Designing an antibody Fv against a Myxococcales helix-hairpin-helix protein

The target is the helix-hairpin-helix DNA-binding motif class 1 domain-containing protein of a Myxococcales bacterium, possibly just one domain of it: MKPLWLMIASLTASPTLAAPALEGQVNINTAKVTDLVKLPGIGPKKAAAIVRLRERKAFTRPVQIRRIKGIGMRTYKKLLPHLTIVGDTNIKEKDCRR

The starting Fv, numbered sequentially along each chain: VH: QVQLQQSRAELARPGASVKMSCKASGYDFTVYDMQWVKQRPGQALEWIGYIDPYDGNTKNNQKFKDKATLTADKSSSTAYMQLSSLTSDDSAVYYCARESRDFDYWGQGTTLTVSS VL: DIVLTQSPAILSVTPGDSVSLSCRASQSISKNLHWYQQRSHESPRLLITYASDLESGIPSRFSGNGSGTDFTLNINSVETEDFGMYFCQQSSKLPLTFGGGTKLEIK

Structure prediction before any mutation:
Amino acid sequence: MKPLWLMIASLTASPTLAAPALEGQVNINTAKVTDLVKLPGIGPKKAAAIVRLRERKAFTRPVQIRRIKGIGMRTYKKLLPHLTIVGDTNIKEKDCRR
Amino acid sequence: QVQLQQSRAELARPGASVKMSCKASGYDFTVYDMQWVKQRPGQALEWIGYIDPYDGNTKNNQKFKDKATLTADKSSSTAYMQLSSLTSDDSAVYYCARESRDFDYWGQGTTLTVSS
Amino acid sequence: DIVLTQSPAILSVTPGDSVSLSCRASQSISKNLHWYQQRSHESPRLLITYASDLESGIPSRFSGNGSGTDFTLNINSVETEDFGMYFCQQSSKLPLTFGGGTKLEIK
Repeated sequence: MKPLWLMIASLTASPTLAAPALEGQVNINTAKVTDLVKLPGIGPKKAAAIVRLRERKAFTRPVQIRRIKGIGMRTYKKLLPHLTIVGDTNIKEKDCRR
Repeated sequence: QVQLQQSRAELARPGASVKMSCKASGYDFTVYDMQWVKQRPGQALEWIGYIDPYDGNTKNNQKFKDKATLTADKSSSTAYMQLSSLTSDDSAVYYCARESRDFDYWGQGTTLTVSS
Repeated sequence: DIVLTQSPAILSVTPGDSVSLSCRASQSISKNLHWYQQRSHESPRLLITYASDLESGIPSRFSGNGSGTDFTLNINSVETEDFGMYFCQQSSKLPLTFGGGTKLEIK
């Protein structure tokens, strides 16, 4: 019988009560504001800024989101797994309840 | 910090070509477009065009289509503008500027004098 | 091309005065208007982006407002370092265009 408390201590950062990361991607050229705001560190102000930028010049690379005030390298690294410039937006908040 | 250092003043004859530079430092050169702007003495700024330093893609003001050629070298973090078939109307200060949402950092300008 | 008309061409003031500079676009540009300062023999410096957003490091005595075709740059209590040229610029449509400028000079 494995010691359950050791498994719990190893996973204290992840009792199922800790919200999981986002799943899927956001196309920053086409996504609705309601999907853009699901991205880490992207509130309504930054989402509006994304829309303003793409209206003048479409994004050709995800890293160009760093042009937006308040999106530095640290924030960009969190966004990168969820950014695309091709295909449909399919971002979801992952439900880790069983 | 972000700095755009432009090449020294140029003196040229009509009909010649000049190539001026804008060396960037303090940021990721390939993330932001590089803008070029003309200012004749006592006059408003004129937009020449921009280049995406990542792939060399450009967009030029139609007014400068056959006048200005924009290039960039990623390895040296340097943008270039070549002006061809020079006339006295090309005498001006030329600025490079980084574009984020706007022109947030500007070079010091390169003065071009075209005289016979 | 979108024409930006700035007025007045010259604005003479005493330090401590509060002033407003006008920029009018020939067609609607929404909030896609930016303000620059250019002191004598210097390159332009960004003050205001998207009509009203103050650039980092710019003193709070500067503010901007407007949308559509009519835009204003405000300077509360002008300081001696504020004298120079002020340009508006639109980013709504290519070609990008600049206003003719307002010279702010000491009375």

All structures and outcomes here are computed predictions, and none has been tested by experiment.

1. How does heavy-chain Y50P/Y54G with light-chain D53N fare against the starting design? It is predicted to fare far worse, with no reliable placement on the target. In CDR-H2, Y50 originally lies against target K57 and Y54 against target R61, while light-chain D53 only grazes target R52. Aromatic rings make good resting surfaces for long basic side chains, so their removal may be the cause, though proline and glycine could also disturb the backbone.

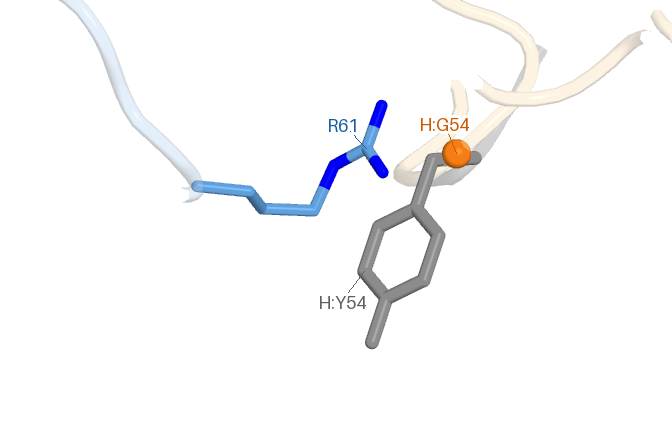
Heavy-chain Y54G near target R61, with the old side chain gray, the new one orange and target residues blue, as in every close-up. The close-ups each come from a single predicted structure, whose polar contacts are dashed; the discussion ignores those that don't recur across predictions.

2. Take heavy-chain Y32F/D52E with light-chain D53K: does predicted binding drop? Yes, steeply, and the model cannot settle on a complex. Heavy-chain Y32, in CDR-H1, had rested on target R67, and D52 had brushed target T60, R61 and Q64. The light-chain lysine puts positive charge near target R52, which may be repulsive, but any of these substitutions could contribute.

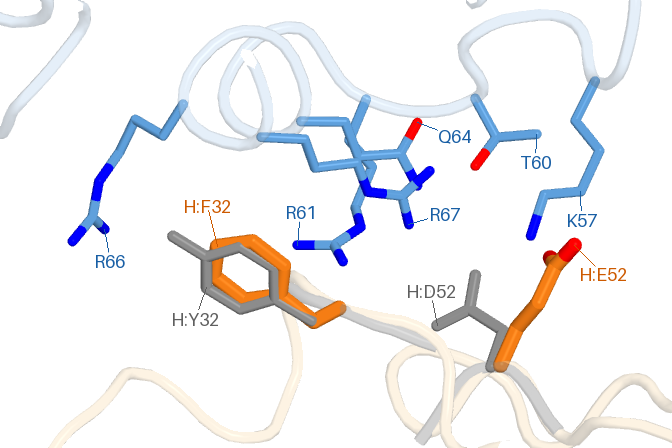
Heavy-chain D52E/Y32F laid onto the earlier design's pose, with target K57, T60, R61, Q64, R66 and R67.

3. What would you anticipate from heavy-chain Y54F with light-chain L94R? A decline in predicted binding. Phenylalanine keeps the contact with target R61, and heavy-chain R101 gains a backbone hydrogen bond to target R56. In CDR-L3, however, a leucine with no lasting contact becomes an arginine at the edge of target R56 and K57. Like charges are a plausible culprit, although the lost tyrosine hydroxyl may matter too.

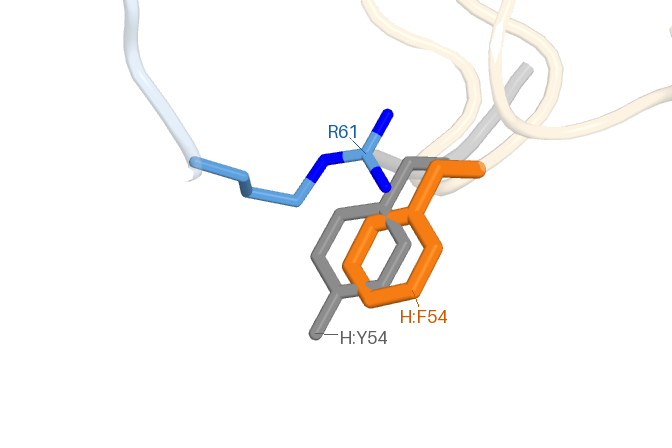
Heavy-chain Y54F beside target R61.

4. How does heavy-chain D28Y/E99D compare with the best design so far, still the starting one? Its predicted binding is much poorer, and its position is uncertain. D28 in CDR-H1 had formed a salt bridge with target R66, and E99 in CDR-H3 had bridged target R56 and K57. Tyrosine gives up the charge, while aspartate keeps it on a shorter arm that may not reach.

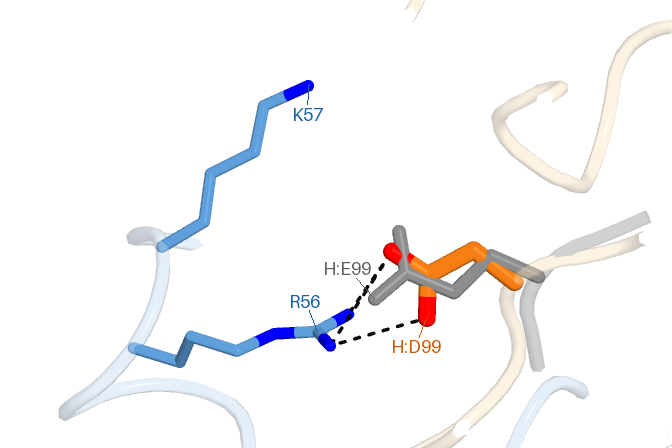
Heavy-chain E99D with target R56 and K57.

5. Judge heavy-chain Y32N/Y50I: does binding fall in the model? Yes, it falls a long way, leaving no trustworthy arrangement. These tyrosines had supported target R67 and K57, respectively. Neither asparagine nor isoleucine offers a flat aromatic face, which may be what those target side chains favor.

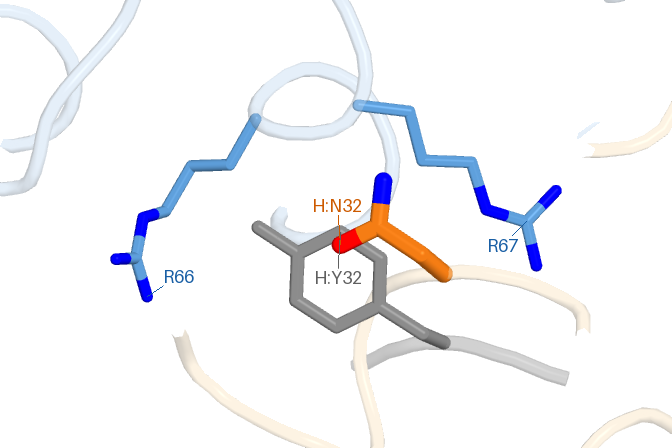
Heavy-chain Y32N with target R66 and R67.

6. If you try light-chain N32D/Y50W, what outcome do you expect? A predicted improvement, and this candidate becomes the best design so far. Position 32 in CDR-L1 goes from having no lasting contact to forming a salt bridge with target R52. In CDR-L2, tryptophan extends the tyrosine's contact with R52 to A49 and L53 on the same target helix. Charge pairing and broader coverage could each help.

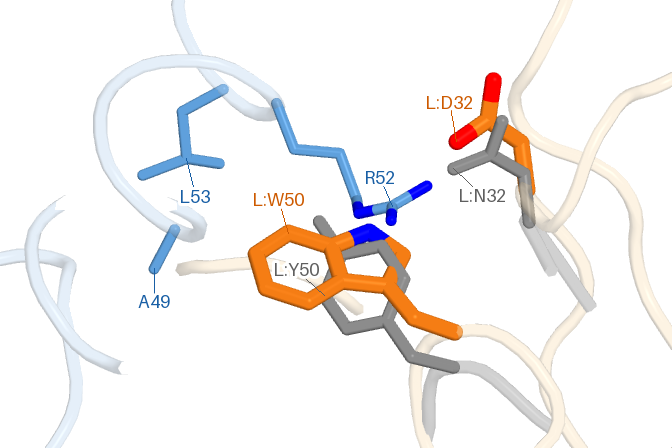
Light-chain Y50W/N32D with target A49, R52 and L53.

7. How does heavy-chain D28Q/D33L/Y54L fare against that new best? Far worse, by prediction, with no dependable docking. D28 had paired with target R66, D33 in CDR-H1 with target K57 and R67, and Y54 had lain along target R61. Neutral replacements cannot make salt bridges, so this basic surface probably loses much of its attraction.

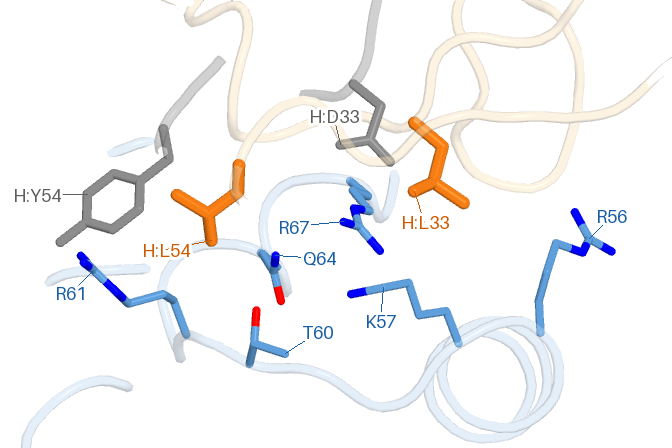
Heavy-chain D33L/Y54L with target R56, K57, T60, R61, Q64 and R67.

8. Consider heavy-chain D33Y/Y50I with light-chain L96G: does predicted binding drop? Yes, it drops. Heavy-chain Y33 leans on target K57 and R67 and hydrogen-bonds to Q64, but the aspartate's salt bridges are gone. Heavy-chain I50 leaves target K57, and light-chain G96 loses leucine's faint touch on target R56. Other contacts shift: heavy-chain D52 gains a bridge to target R61, while E99 loses its bridge to target K57. The new contacts apparently do not repay the losses around that lysine.

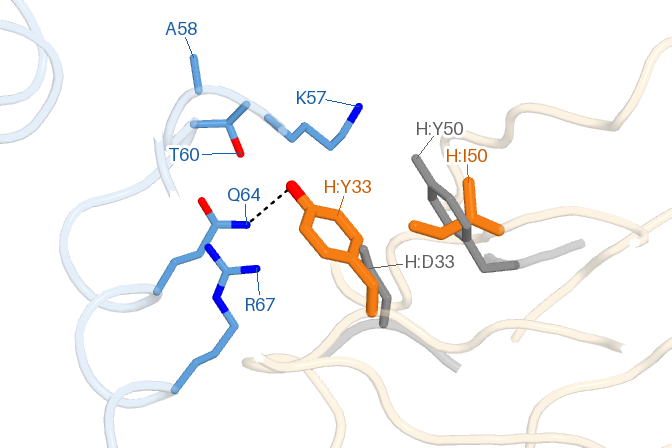
Heavy-chain D33Y/Y50I with target K57, A58, T60, Q64 and R67.

9. What would you anticipate from heavy-chain D28Y/D33Y? A large predicted decline, with the binding geometry unresolved. The acids that paired with target R66, K57 and R67 are both gone. Since candidate 8 still docks with Y33, suspicion falls on losing D28 as well, though the candidates also differ elsewhere.

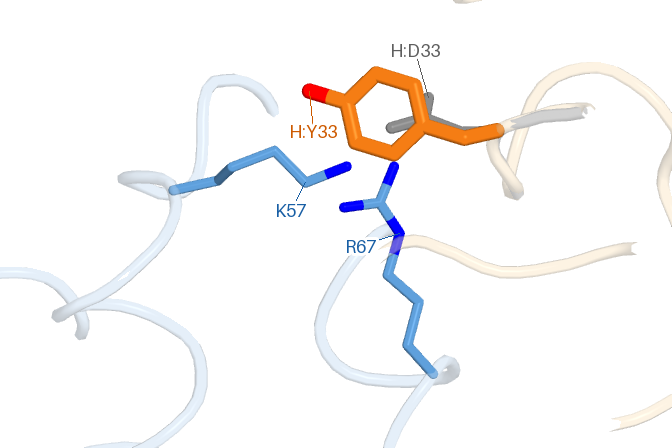
Heavy-chain D33Y laid onto the earlier design's pose, with target K57 and R67.

10. How does heavy-chain Y50F/E99Y with light-chain L96M compare with the best design so far? It is predicted to do much worse and finds no convincing fit. Heavy-chain Y50 had contacted target K57, and light-chain L96 had skimmed target R56, and both receive similar side chains. The drastic change is E99Y, which puts a bulky neutral ring where an acid bridged those target residues, making it the likeliest cause.

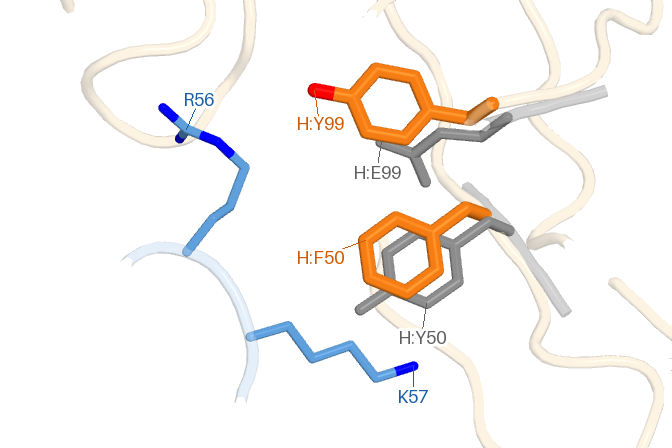
Heavy-chain E99Y/Y50F with target R56 and K57.

11. Judge heavy-chain Y32N with light-chain S56R/S91D: does modelled binding drop? Yes, sharply. Light-chain D91 adds a salt bridge with target R56, while the new light-chain arginine loses serine's slight contact with target K69. Heavy-chain Y32 had rested on target R67 and hydrogen-bonded to the backbone of R66, whereas asparagine merely grazes R67. Heavy-chain D28 also loses target R66 and V31 loses target V63, although D52 gains a bridge to target R61. A loosened CDR-H1 seems to outweigh the added charge pairs.

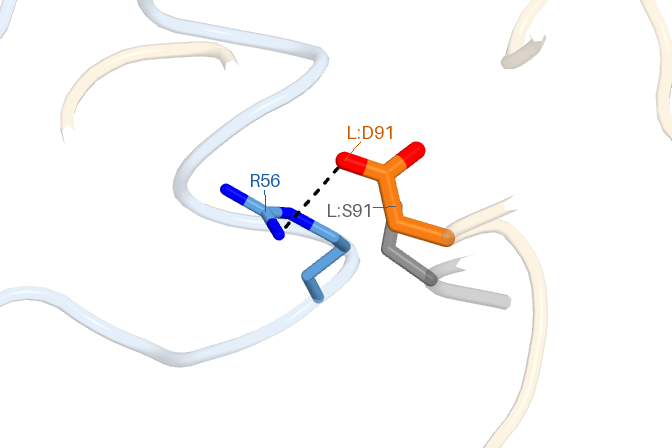
Light-chain S91D beside target R56.

12. If you try heavy-chain R101Q with light-chain W50Y/D53E, what do you expect? An improvement in predicted binding, so all three substitutions carry forward. Heavy-chain R101, in CDR-H3, had contacted target L53 and K69, placing like charges close together. Glutamine sits against target I68 and K69 and hydrogen-bonds to the K69 backbone, while heavy-chain D102 gains a salt bridge to that lysine. The restored light-chain Y50 keeps target A49 and R52 but gives up L53, and light-chain E53 just reaches target K45. Relief of repulsion is a reasonable explanation, though not an isolated one.

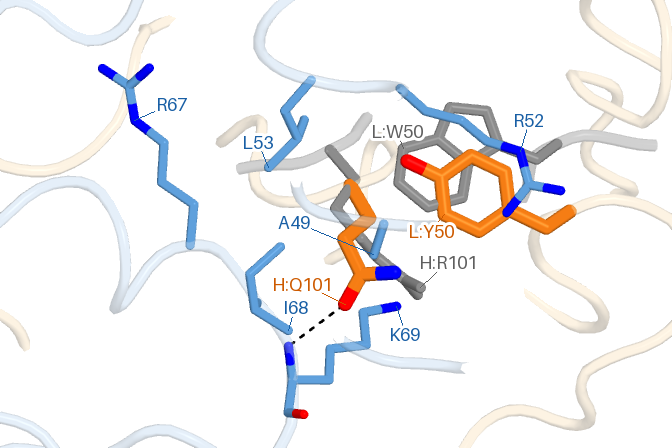
Heavy-chain R101Q and light-chain W50Y with target A49, R52, L53, R67, I68 and K69.

13. How does heavy-chain V31F/Q101D with light-chain D32N fare against candidate 12? The prediction is far worse, and no placement is credible. Heavy-chain V31 had nestled against target V63, with a backbone hydrogen bond to R67, and phenylalanine may be too large there. Heavy-chain D101 may be too short to copy glutamine's bond to the target K69 backbone, and light-chain N32 cannot keep the salt bridge with target R52.

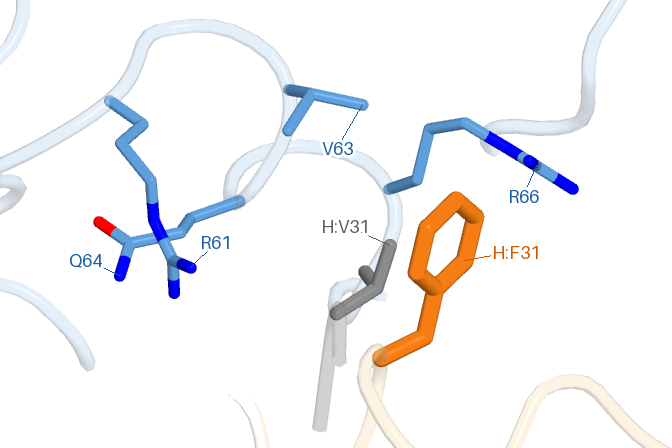
Heavy-chain V31F with target R61, V63, Q64 and R66.

14. Now take light-chain D32K/S91V/L94D: does predicted binding drop? No, it climbs, and this becomes the best design so far. Reversing the charge at position 32 trades a salt bridge with target R52 for one with target E55, so either charge can find a partner on this helix. Light-chain D94 turns leucine's glancing contact with target R56 into a salt bridge, while V91, like serine, hardly meets that arginine. Heavy-chain D102 loses its bridge to target K69, but the new pairings appear to more than compensate.

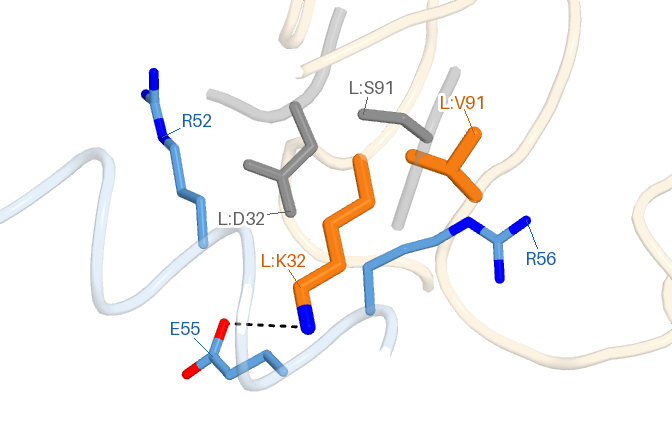
Light-chain D32K/S91V with target R52, E55 and R56.

15. What would you anticipate from heavy-chain V31I/Y32F/S100N? A predicted decline. I31 preserves valine's contacts with target R66 and R67, and N100 lies against target R67 as serine did. F32 also stays on that arginine but, lacking a hydroxyl, loses the hydrogen bond to the target R66 backbone. Heavy-chain Q101 picks up target A49 while losing I68 and its bond to the K69 backbone. The missing hydrogen bonds probably account for the cost.

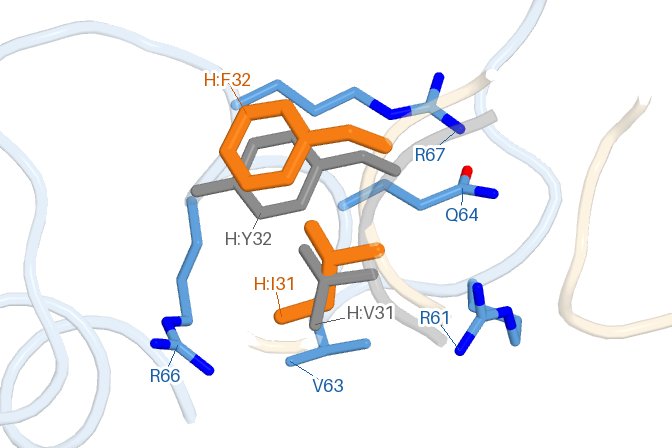
Heavy-chain V31I/Y32F with target R61, V63, Q64, R66 and R67.

16. How does heavy-chain D52E with light-chain K32S/D94L compare with the best design so far? It is predicted to fare worse. Light-chain S32 and L94 give up the salt bridges with target E55 and R56, and light-chain L96 loses its contact with R56. Heavy-chain E52 drops aspartate's slight contacts with target T60, R61 and Q64. The result supports the value of the light-chain charge pairs, without separating them from the heavy-chain change.

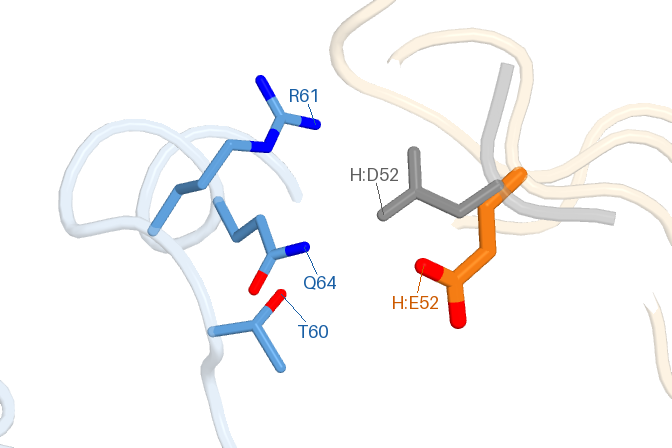
Heavy-chain D52E with target T60, R61 and Q64.

Candidate 14 is the best overall, with a confidently modelled interface and far better predicted binding than the start. It carries heavy-chain R101Q and light-chain N32K/D53E/S91V/L94D: VH: QVQLQQSRAELARPGASVKMSCKASGYDFTVYDMQWVKQRPGQALEWIGYIDPYDGNTKNNQKFKDKATLTADKSSSTAYMQLSSLTSDDSAVYYCARESQDFDYWGQGTTLTVSS VL: DIVLTQSPAILSVTPGDSVSLSCRASQSISKKLHWYQQRSHESPRLLITYASELESGIPSRFSGNGSGTDFTLNINSVETEDFGMYFCQQVSKDPLTFGGGTKLEIK

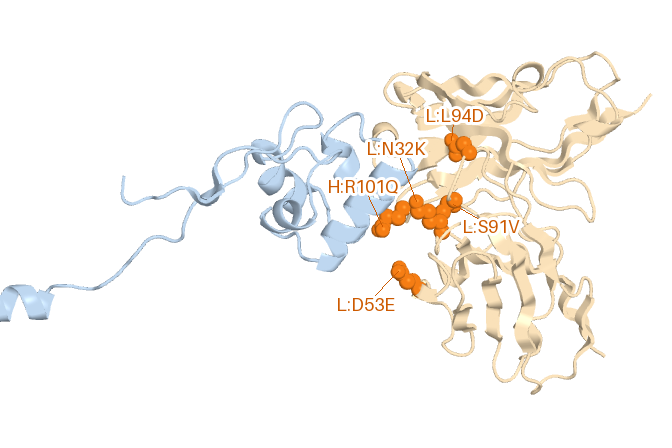
The whole final complex, with the target pale blue, the binder pale orange and side chains that differ from the start as orange spheres.

So what does this target want? The predictions favor acids placed against its basic surface: heavy-chain D28 at target R66, D33 at target K57 and R67, and E99 at target R56 and K57. In the final model, light-chain D94, E53 and E55 also pair with target R56, R52 and K69, respectively. The target's own E55 offers a partner for a positive charge, light-chain K32.

Among these charges, the predictions favor tyrosines: heavy-chain Y32, Y50 and Y54 against target R67, K57 and R61, and light-chain Y50 against target R52. They also favor compact heavy-chain V31 beside target R66, and neutral heavy-chain Q101 bonding to the target K69 backbone.

They disfavor removing or shortening the heavy-chain acids, stripping rings or hydroxyls from the heavy-chain tyrosines, and placing positive charge beside the target's basic residues. Because every candidate combines substitutions, these preferences are inferences from groups of changes.